# Mutating a minibinder against an Oribacterium HicB protein

The target is a HicB family protein from an unclassified Oribacterium, possibly just one domain of it.

Target sequence: MKTNIKKPKKTIEDYMKLPYRMVIVPDEEEGGYTLYFPDLPGCVTCVESLDEAKTMSENAKREWLMAAIEDGVDIKEPQEEYSGQLRLRMPKSLHRQLSRRASEEGVSLNQYVVYELGRAVTK

Starting binder, 69 residues: QSLAEMASEIREGKPPDGVKAYRKFAERLAKSKRAQRAVEIAVEQLKKSENVPESLRVAADFLERMAKQ

The site spans target strands bearing Thr34, Tyr36, Val44 and Cys46, a loop through Pro41 and Gly42, and a helix bearing Trp64 and Ala67. Acidic residues flank it, with Asp27, Glu29, Glu30 and Glu48 on one side and Glu63, Glu70 and Asp71 on the other.

Every structure here, and every gain, loss or tie, is computed rather than measured. Each mutant is built from and compared with the current lead, initially the starting binder.

## R37N, A38L and A42H

With these mutations, predicted binding drops sharply. In the binder's third helix, Arg37 had formed salt bridges with target Asp27 and Glu29, Ala38 had grazed the strands, and Ala42 had rested on target Val44. The mutant has no reliable placement. Lost charge pairing and crowding are both plausible causes, and the mutations are dropped.

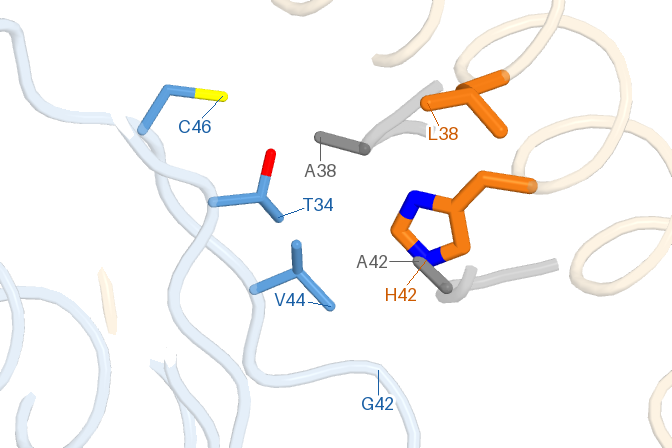
A42H and A38L laid onto the earlier pose near target Thr34, Val44 and Cys46, with old side chains gray, new ones orange and target residues blue. Each close-up shows one of several predicted models, with close polar atoms joined by dashes; only those that persist from model to model count as bonds in the text.

## A42E

Carrying A42E, the binder is predicted to be much weaker. The methyl group that lay against target Val44 becomes a longer, charged side chain, and no convincing complex emerges. This spot probably has little room for anything large or polar, so alanine stays.

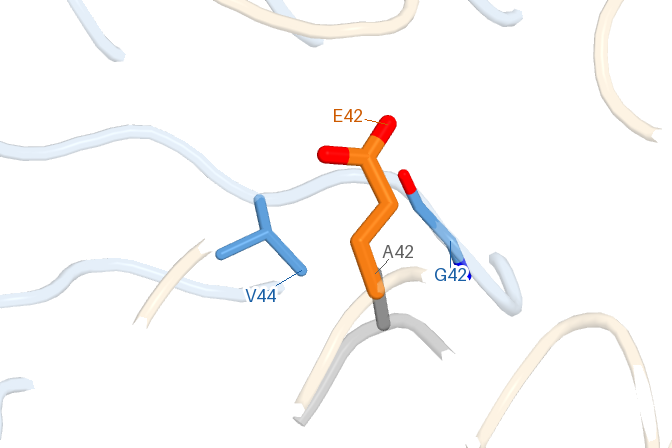
A42E beside target Gly42 and Val44.

## Q45F

Owing to Q45F, the modelled complex weakens greatly. Binder Gln45, also in the third helix, had hydrogen-bonded to the backbone of target Phe37 and Gly42 while lying against Pro41. Phenylalanine leaves the binder without a dependable pose, perhaps because a rigid ring fits poorly against this loop. Glutamine is kept.

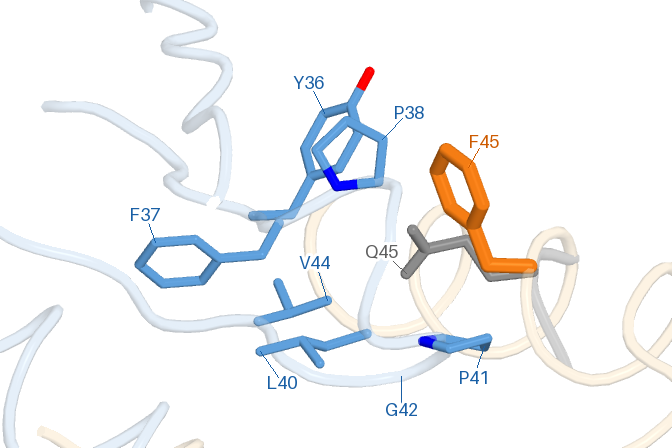
Q45F among target Tyr36, Phe37, Pro41 and Gly42.

## V52A

For V52A, predicted binding stays about level. At the start of the binder's fourth helix, alanine touches target Pro41 as valine did, suggesting the extra methyl groups add little. Binder Arg34 loses its salt bridge to target Glu48 at no evident cost. The current lead stands.

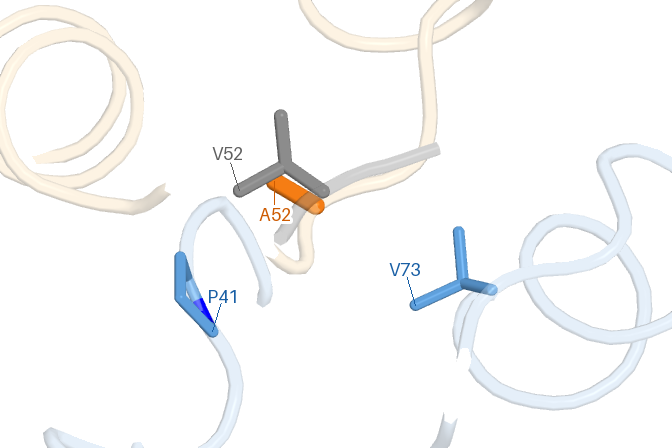
V52A near target Pro41 and Val73.

## Q45Y and E54H

With this pair, the binder is expected to bind far more weakly. Binder Glu54 had hydrogen-bonded through its backbone to target Asp71, and Gln45 had held the target loop, but now no pose can be trusted. A second aromatic at 45 fits the idea of a poorly accommodated ring, although E54H may contribute. Neither is kept.

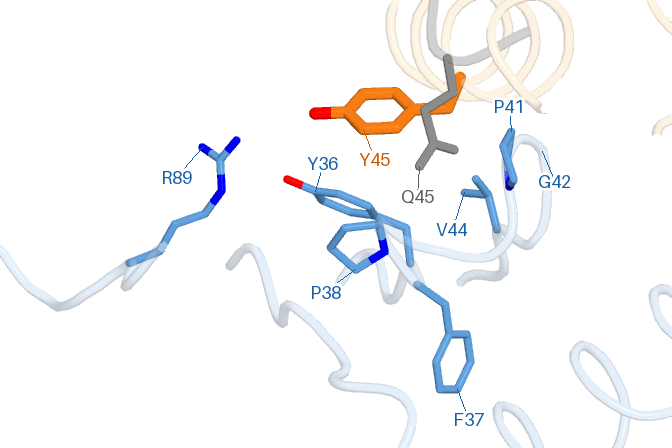
Q45Y laid onto the earlier pose near target Tyr36, Phe37, Pro41 and Gly42.

## A38V, E54Q and L56F

These three mutations strengthen the modelled complex. Binder Val38 sits against target Val44 and Cys46, which alanine only brushed. Phe56 extends leucine's contact with target Trp64 to Glu63 and Ala67, while Gln54 keeps the backbone bond to Asp71. Elsewhere, binder Arg11 pairs with target Glu63, and binder Glu5 no longer sits near that like charge. Fuller packing and better charge matching may both help, and all three mutations carry forward.

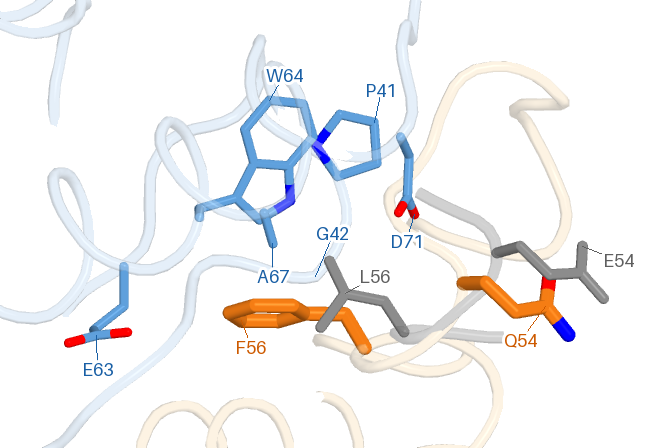
L56F and E54Q near target Glu63, Trp64, Ala67 and Asp71.

## D61K

On D61K, predicted binding goes up. Binder Asp61, in the fourth helix, had no lasting contact, whereas lysine lies against target Ala67 and forms a salt bridge with Asp71. The pose shifts: binder Arg57 also pairs with target Asp71, binder Val58 meets target Trp64, and the binder's first helix loses contacts. Reversing the charge probably lets the fourth helix settle against this acidic surface. The mutant becomes the current lead.

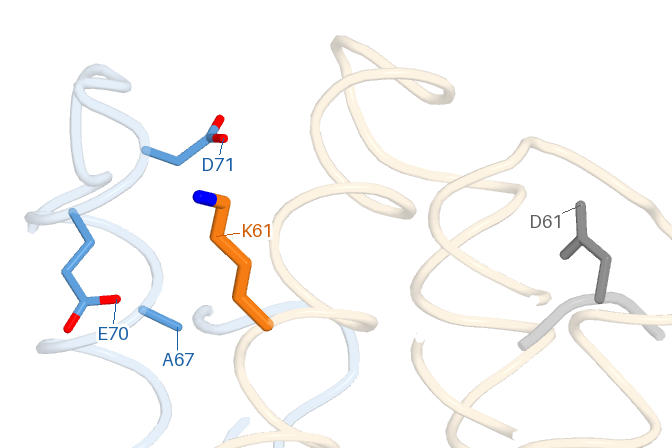
D61K near target Ala67, Glu70 and Asp71, with the old binder laid onto the new pose.

## L29A, R34N and F62L

Carrying these mutations, the binder is predicted to be far weaker. Binder Asn34 keeps a hydrogen bond to target Gly31 and adds one to Asp27, but lacks arginine's salt bridge to Glu48 and backbone bond to Glu30. Binder Phe62 had covered target Cys43, Ala60, Glu63 and Trp64, of which leucine reaches only Glu63. Ala29 gives up a faint contact with the strands. The losses at 34 and 62 look the likelier causes, and the set is discarded.

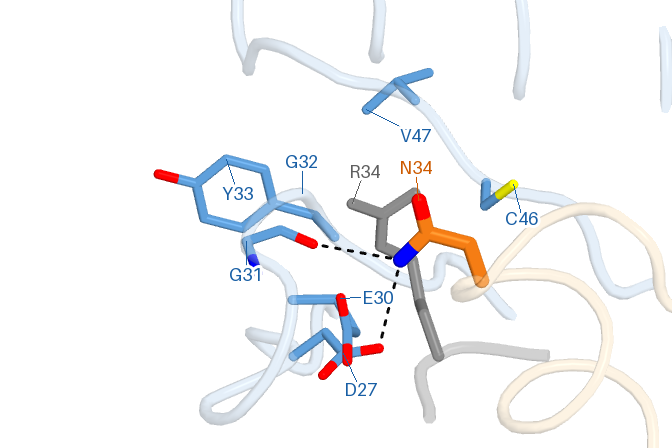
R34N among target Asp27, Glu30, Gly31 and Cys46.

## K31N, R37Y and V58K

Together these weaken the modelled complex. Binder Val58 had nestled among target Trp64, Ala67, Ala68 and Val73, a greasy patch that would poorly suit a charge, and Lys58 finds no stable partner as the pose moves. Binder Tyr37 trades arginine's contact with target Thr34 for a glancing one with Val25, and Asn31 merely skims target Glu30. The current lead is unchanged.

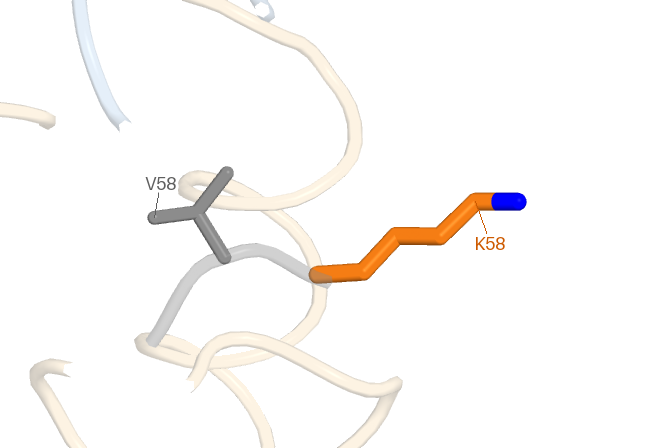
V58K with the old binder laid onto the new pose, and no target residue close enough to draw.

## A30F, I41L and L46E

Here predicted binding falls steeply. Binder Ile41 had lain across target Thr34, Tyr36 and Val44, and leucine holds none of these, hinting that shape matters as well as hydrophobicity. Binder Glu46 scarcely reaches target Pro41, where leucine covered both Pro41 and Gly42. Phe30, like the alanine before it, only grazes the strands. None is retained.

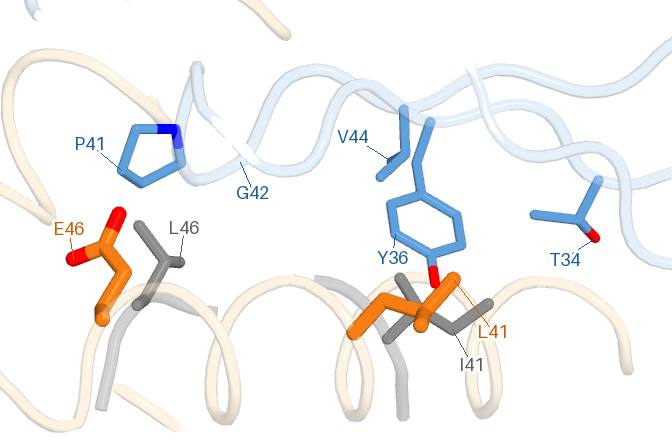
I41L and L46E near target Thr34, Tyr36, Pro41, Gly42 and Val44.

## P15S

With P15S, the binder is expected to bind much as before. Neither proline nor serine in this binder loop engages the target. Binder Arg37 swaps target Thr34 for salt bridges with Asp27 and Glu29, and binder Ile41 leaves target Val44, with no net benefit. Proline stays.

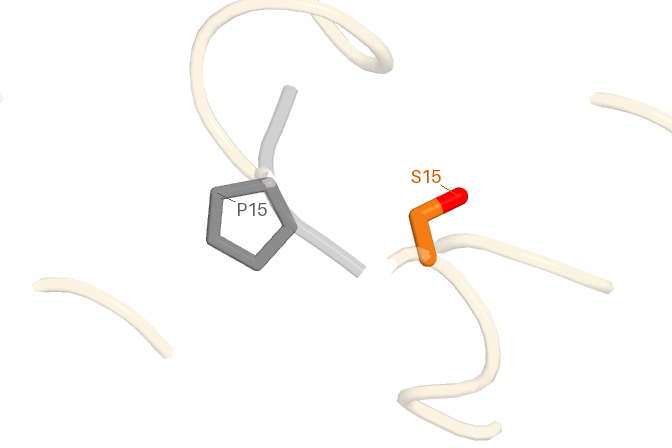
P15S with the old binder laid onto the new pose, and no target residue close enough to draw.

## L29F and F56L

Owing to this pair, the modelled complex strengthens. Binder Phe29, in the second helix, lacks even leucine's faint touch on target Thr45 and Cys46. Position 56 is by now off the interface with either side chain. Binder Arg37 exchanges target Thr34 for a salt bridge to Asp27, but a similar exchange brought P15S nothing, so the contacts do not explain the gain. Both mutations carry forward.

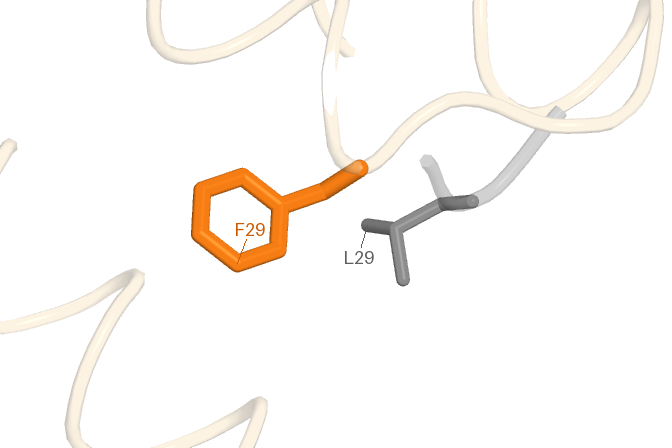
L29F with the old binder laid onto the new pose, and no target residue close enough to draw.

## V38S, V58F and K61R

For this trio, predicted binding goes far down. Binder Arg61 adds salt bridges to target Glu70 and Asp71, and Phe58 still touches target Trp64, Ala68 and Val73, though no longer Ala67. Binder Ser38 replaces packing against target Val44 and Cys46 with a hydrogen bond to Thr34. A hydroxyl in that nonpolar spot or excess bulk at 58 may be costly, but the contacts single out neither. The current lead remains.

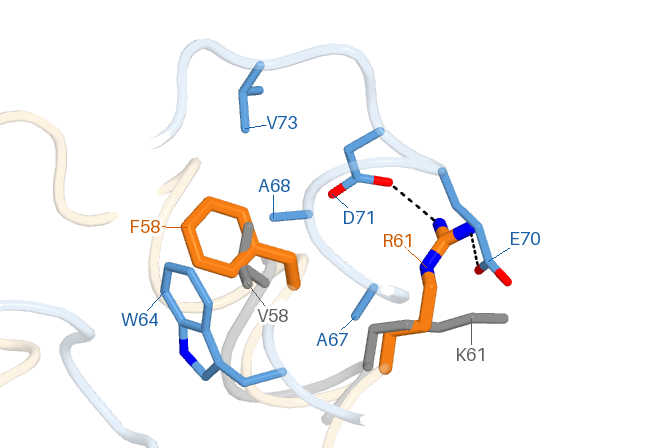
V58F and K61R near target Trp64, Ala67, Glu70, Asp71 and Val73.

## Q45R

Carrying Q45R, the binder is predicted to be about as strong as the current lead. Arginine gives up the backbone bonds to target Phe37 and Gly42 and leans on Tyr36, while binder Glu50 gains a salt bridge to target Lys76. Those hydrogen bonds therefore seem replaceable in this pose, and a flexible polar chain may adapt where rings did not. Glutamine stays.

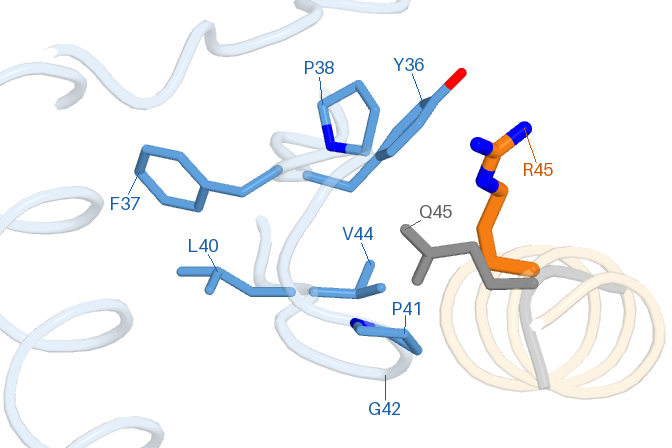
Q45R among target Tyr36, Phe37, Pro41 and Gly42.

## L46I, F62Q and R65I

These mutations greatly weaken the modelled complex. Binder Gln62 keeps none of phenylalanine's broad contact, and Ile65 loses arginine's salt bridges to target Glu63 and Glu70. Binder Ile46 retains target Gly42 but not Pro41, and the pose shifts. Removing both nonpolar and charged contacts from the fourth helix probably loosens it. The set is dropped.

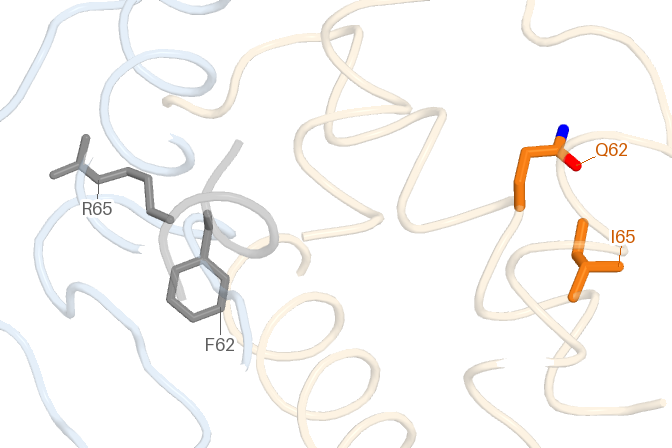
F62Q and R65I with the old binder laid onto the new pose, and no target residue close enough to draw.

## S32T, V38A and V52P

With these three, predicted binding holds steady. Binder Thr32, in a loop, brushes target Glu30, which serine did not, and the backbones of binder Lys33 and Arg34 now hydrogen-bond to that glutamate. Binder Ala38 moves from valine's partners, target Val44 and Cys46, to Thr34. Position 52 is out of contact before and after. Gains and losses may cancel, and the current lead stands.

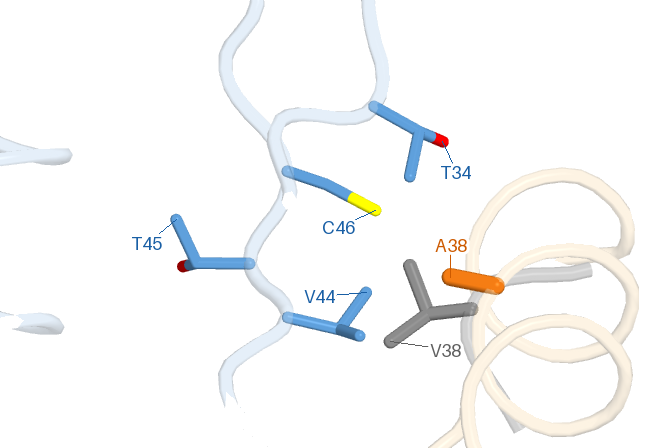
V38A beside target Thr34, Val44 and Cys46.

## S32T, V38A and Q54E

With this combination, the binder is expected to be stronger. Binder Thr32 again skims target Glu30, the same backbone bonds form, and Ala38 lightly touches the strands. Binder Glu54 lies against target Val73 just as glutamine did. Comparison with the previous mutant points to Q54E or to keeping Val52, though the contacts offer no clear reason. This becomes the current lead.

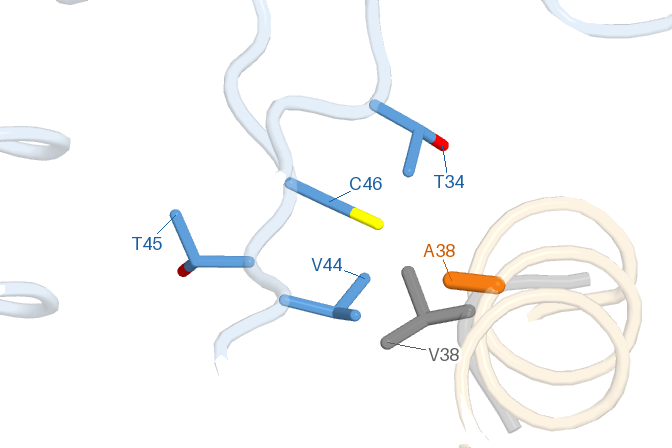
V38A near target Thr34, Val44, Thr45 and Cys46.

## R34M, R65H and Q69V

Owing to these mutations, the modelled complex weakens severely. Binder Met34 retains only a trace of contact with target Cys46, losing arginine's bonds to Glu30, Gly31 and Glu48. Binder His65 forfeits the salt bridges to target Glu63 and Glu70, and the terminal Val69 loses glutamine's hydrogen bonds to target Asn59 and Glu63. The pose shifts, plausibly because polar anchors vanish at both ends of the site. None is kept.

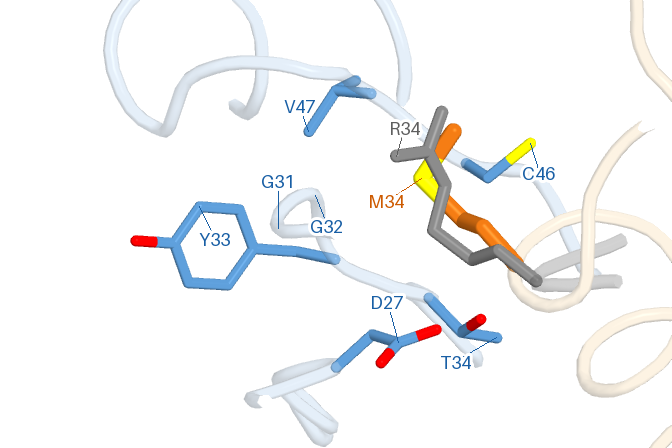
R34M among target Asp27, Gly31, Gly32 and Cys46.

## The resulting binder

The best design is the one made by S32T, V38A and Q54E: QSLAEMASEIREGKPPDGVKAYRKFAERFAKTKRAQRAVEIAVEQLKKSENVPESLRVAAKFLERMAKQ

It is predicted to bind far better than the starting binder, with a confidently modelled interface. Since positions 38, 54 and 56 reverted, its net mutations are just L29F, S32T and D61K.

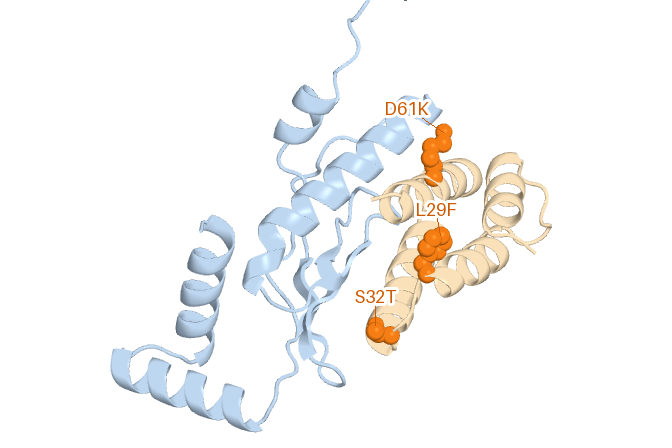
The whole final complex, with the target pale blue, the binder pale orange and side chains that differ from the start as orange spheres.

## What this target wants from a binder

The predictions favor positive charge facing both acidic flanks. Binder Arg34 and Arg37 meet target Glu48, Asp27 and Glu29, while binder Arg57, Lys61 and Arg65 meet target Asp71, Glu63 and Glu70. Lysine in place of aspartate at 61 is the one gain traced to a single mutation.

Between the flanks, they favor well-fitted nonpolar side chains on the binder: Ile41 on the strands, Leu46 on target Pro41, and Val58 and Phe62 around target Trp64. Binder positions 38 and 42 suit small residues, alanine or valine at 38 and alanine at 42. Position 45 suits a flexible polar chain, and Gln69 supplies hydrogen bonds to the target helix.

They disfavor glutamate at binder position 42 and aromatics at 45. More tentatively, since these changes came in groups, they disfavor charges at 46 or 58 and replacing Arg34, Phe62 or Arg65. Extra salt bridges do not guarantee better predicted binding when the packing around them also changes.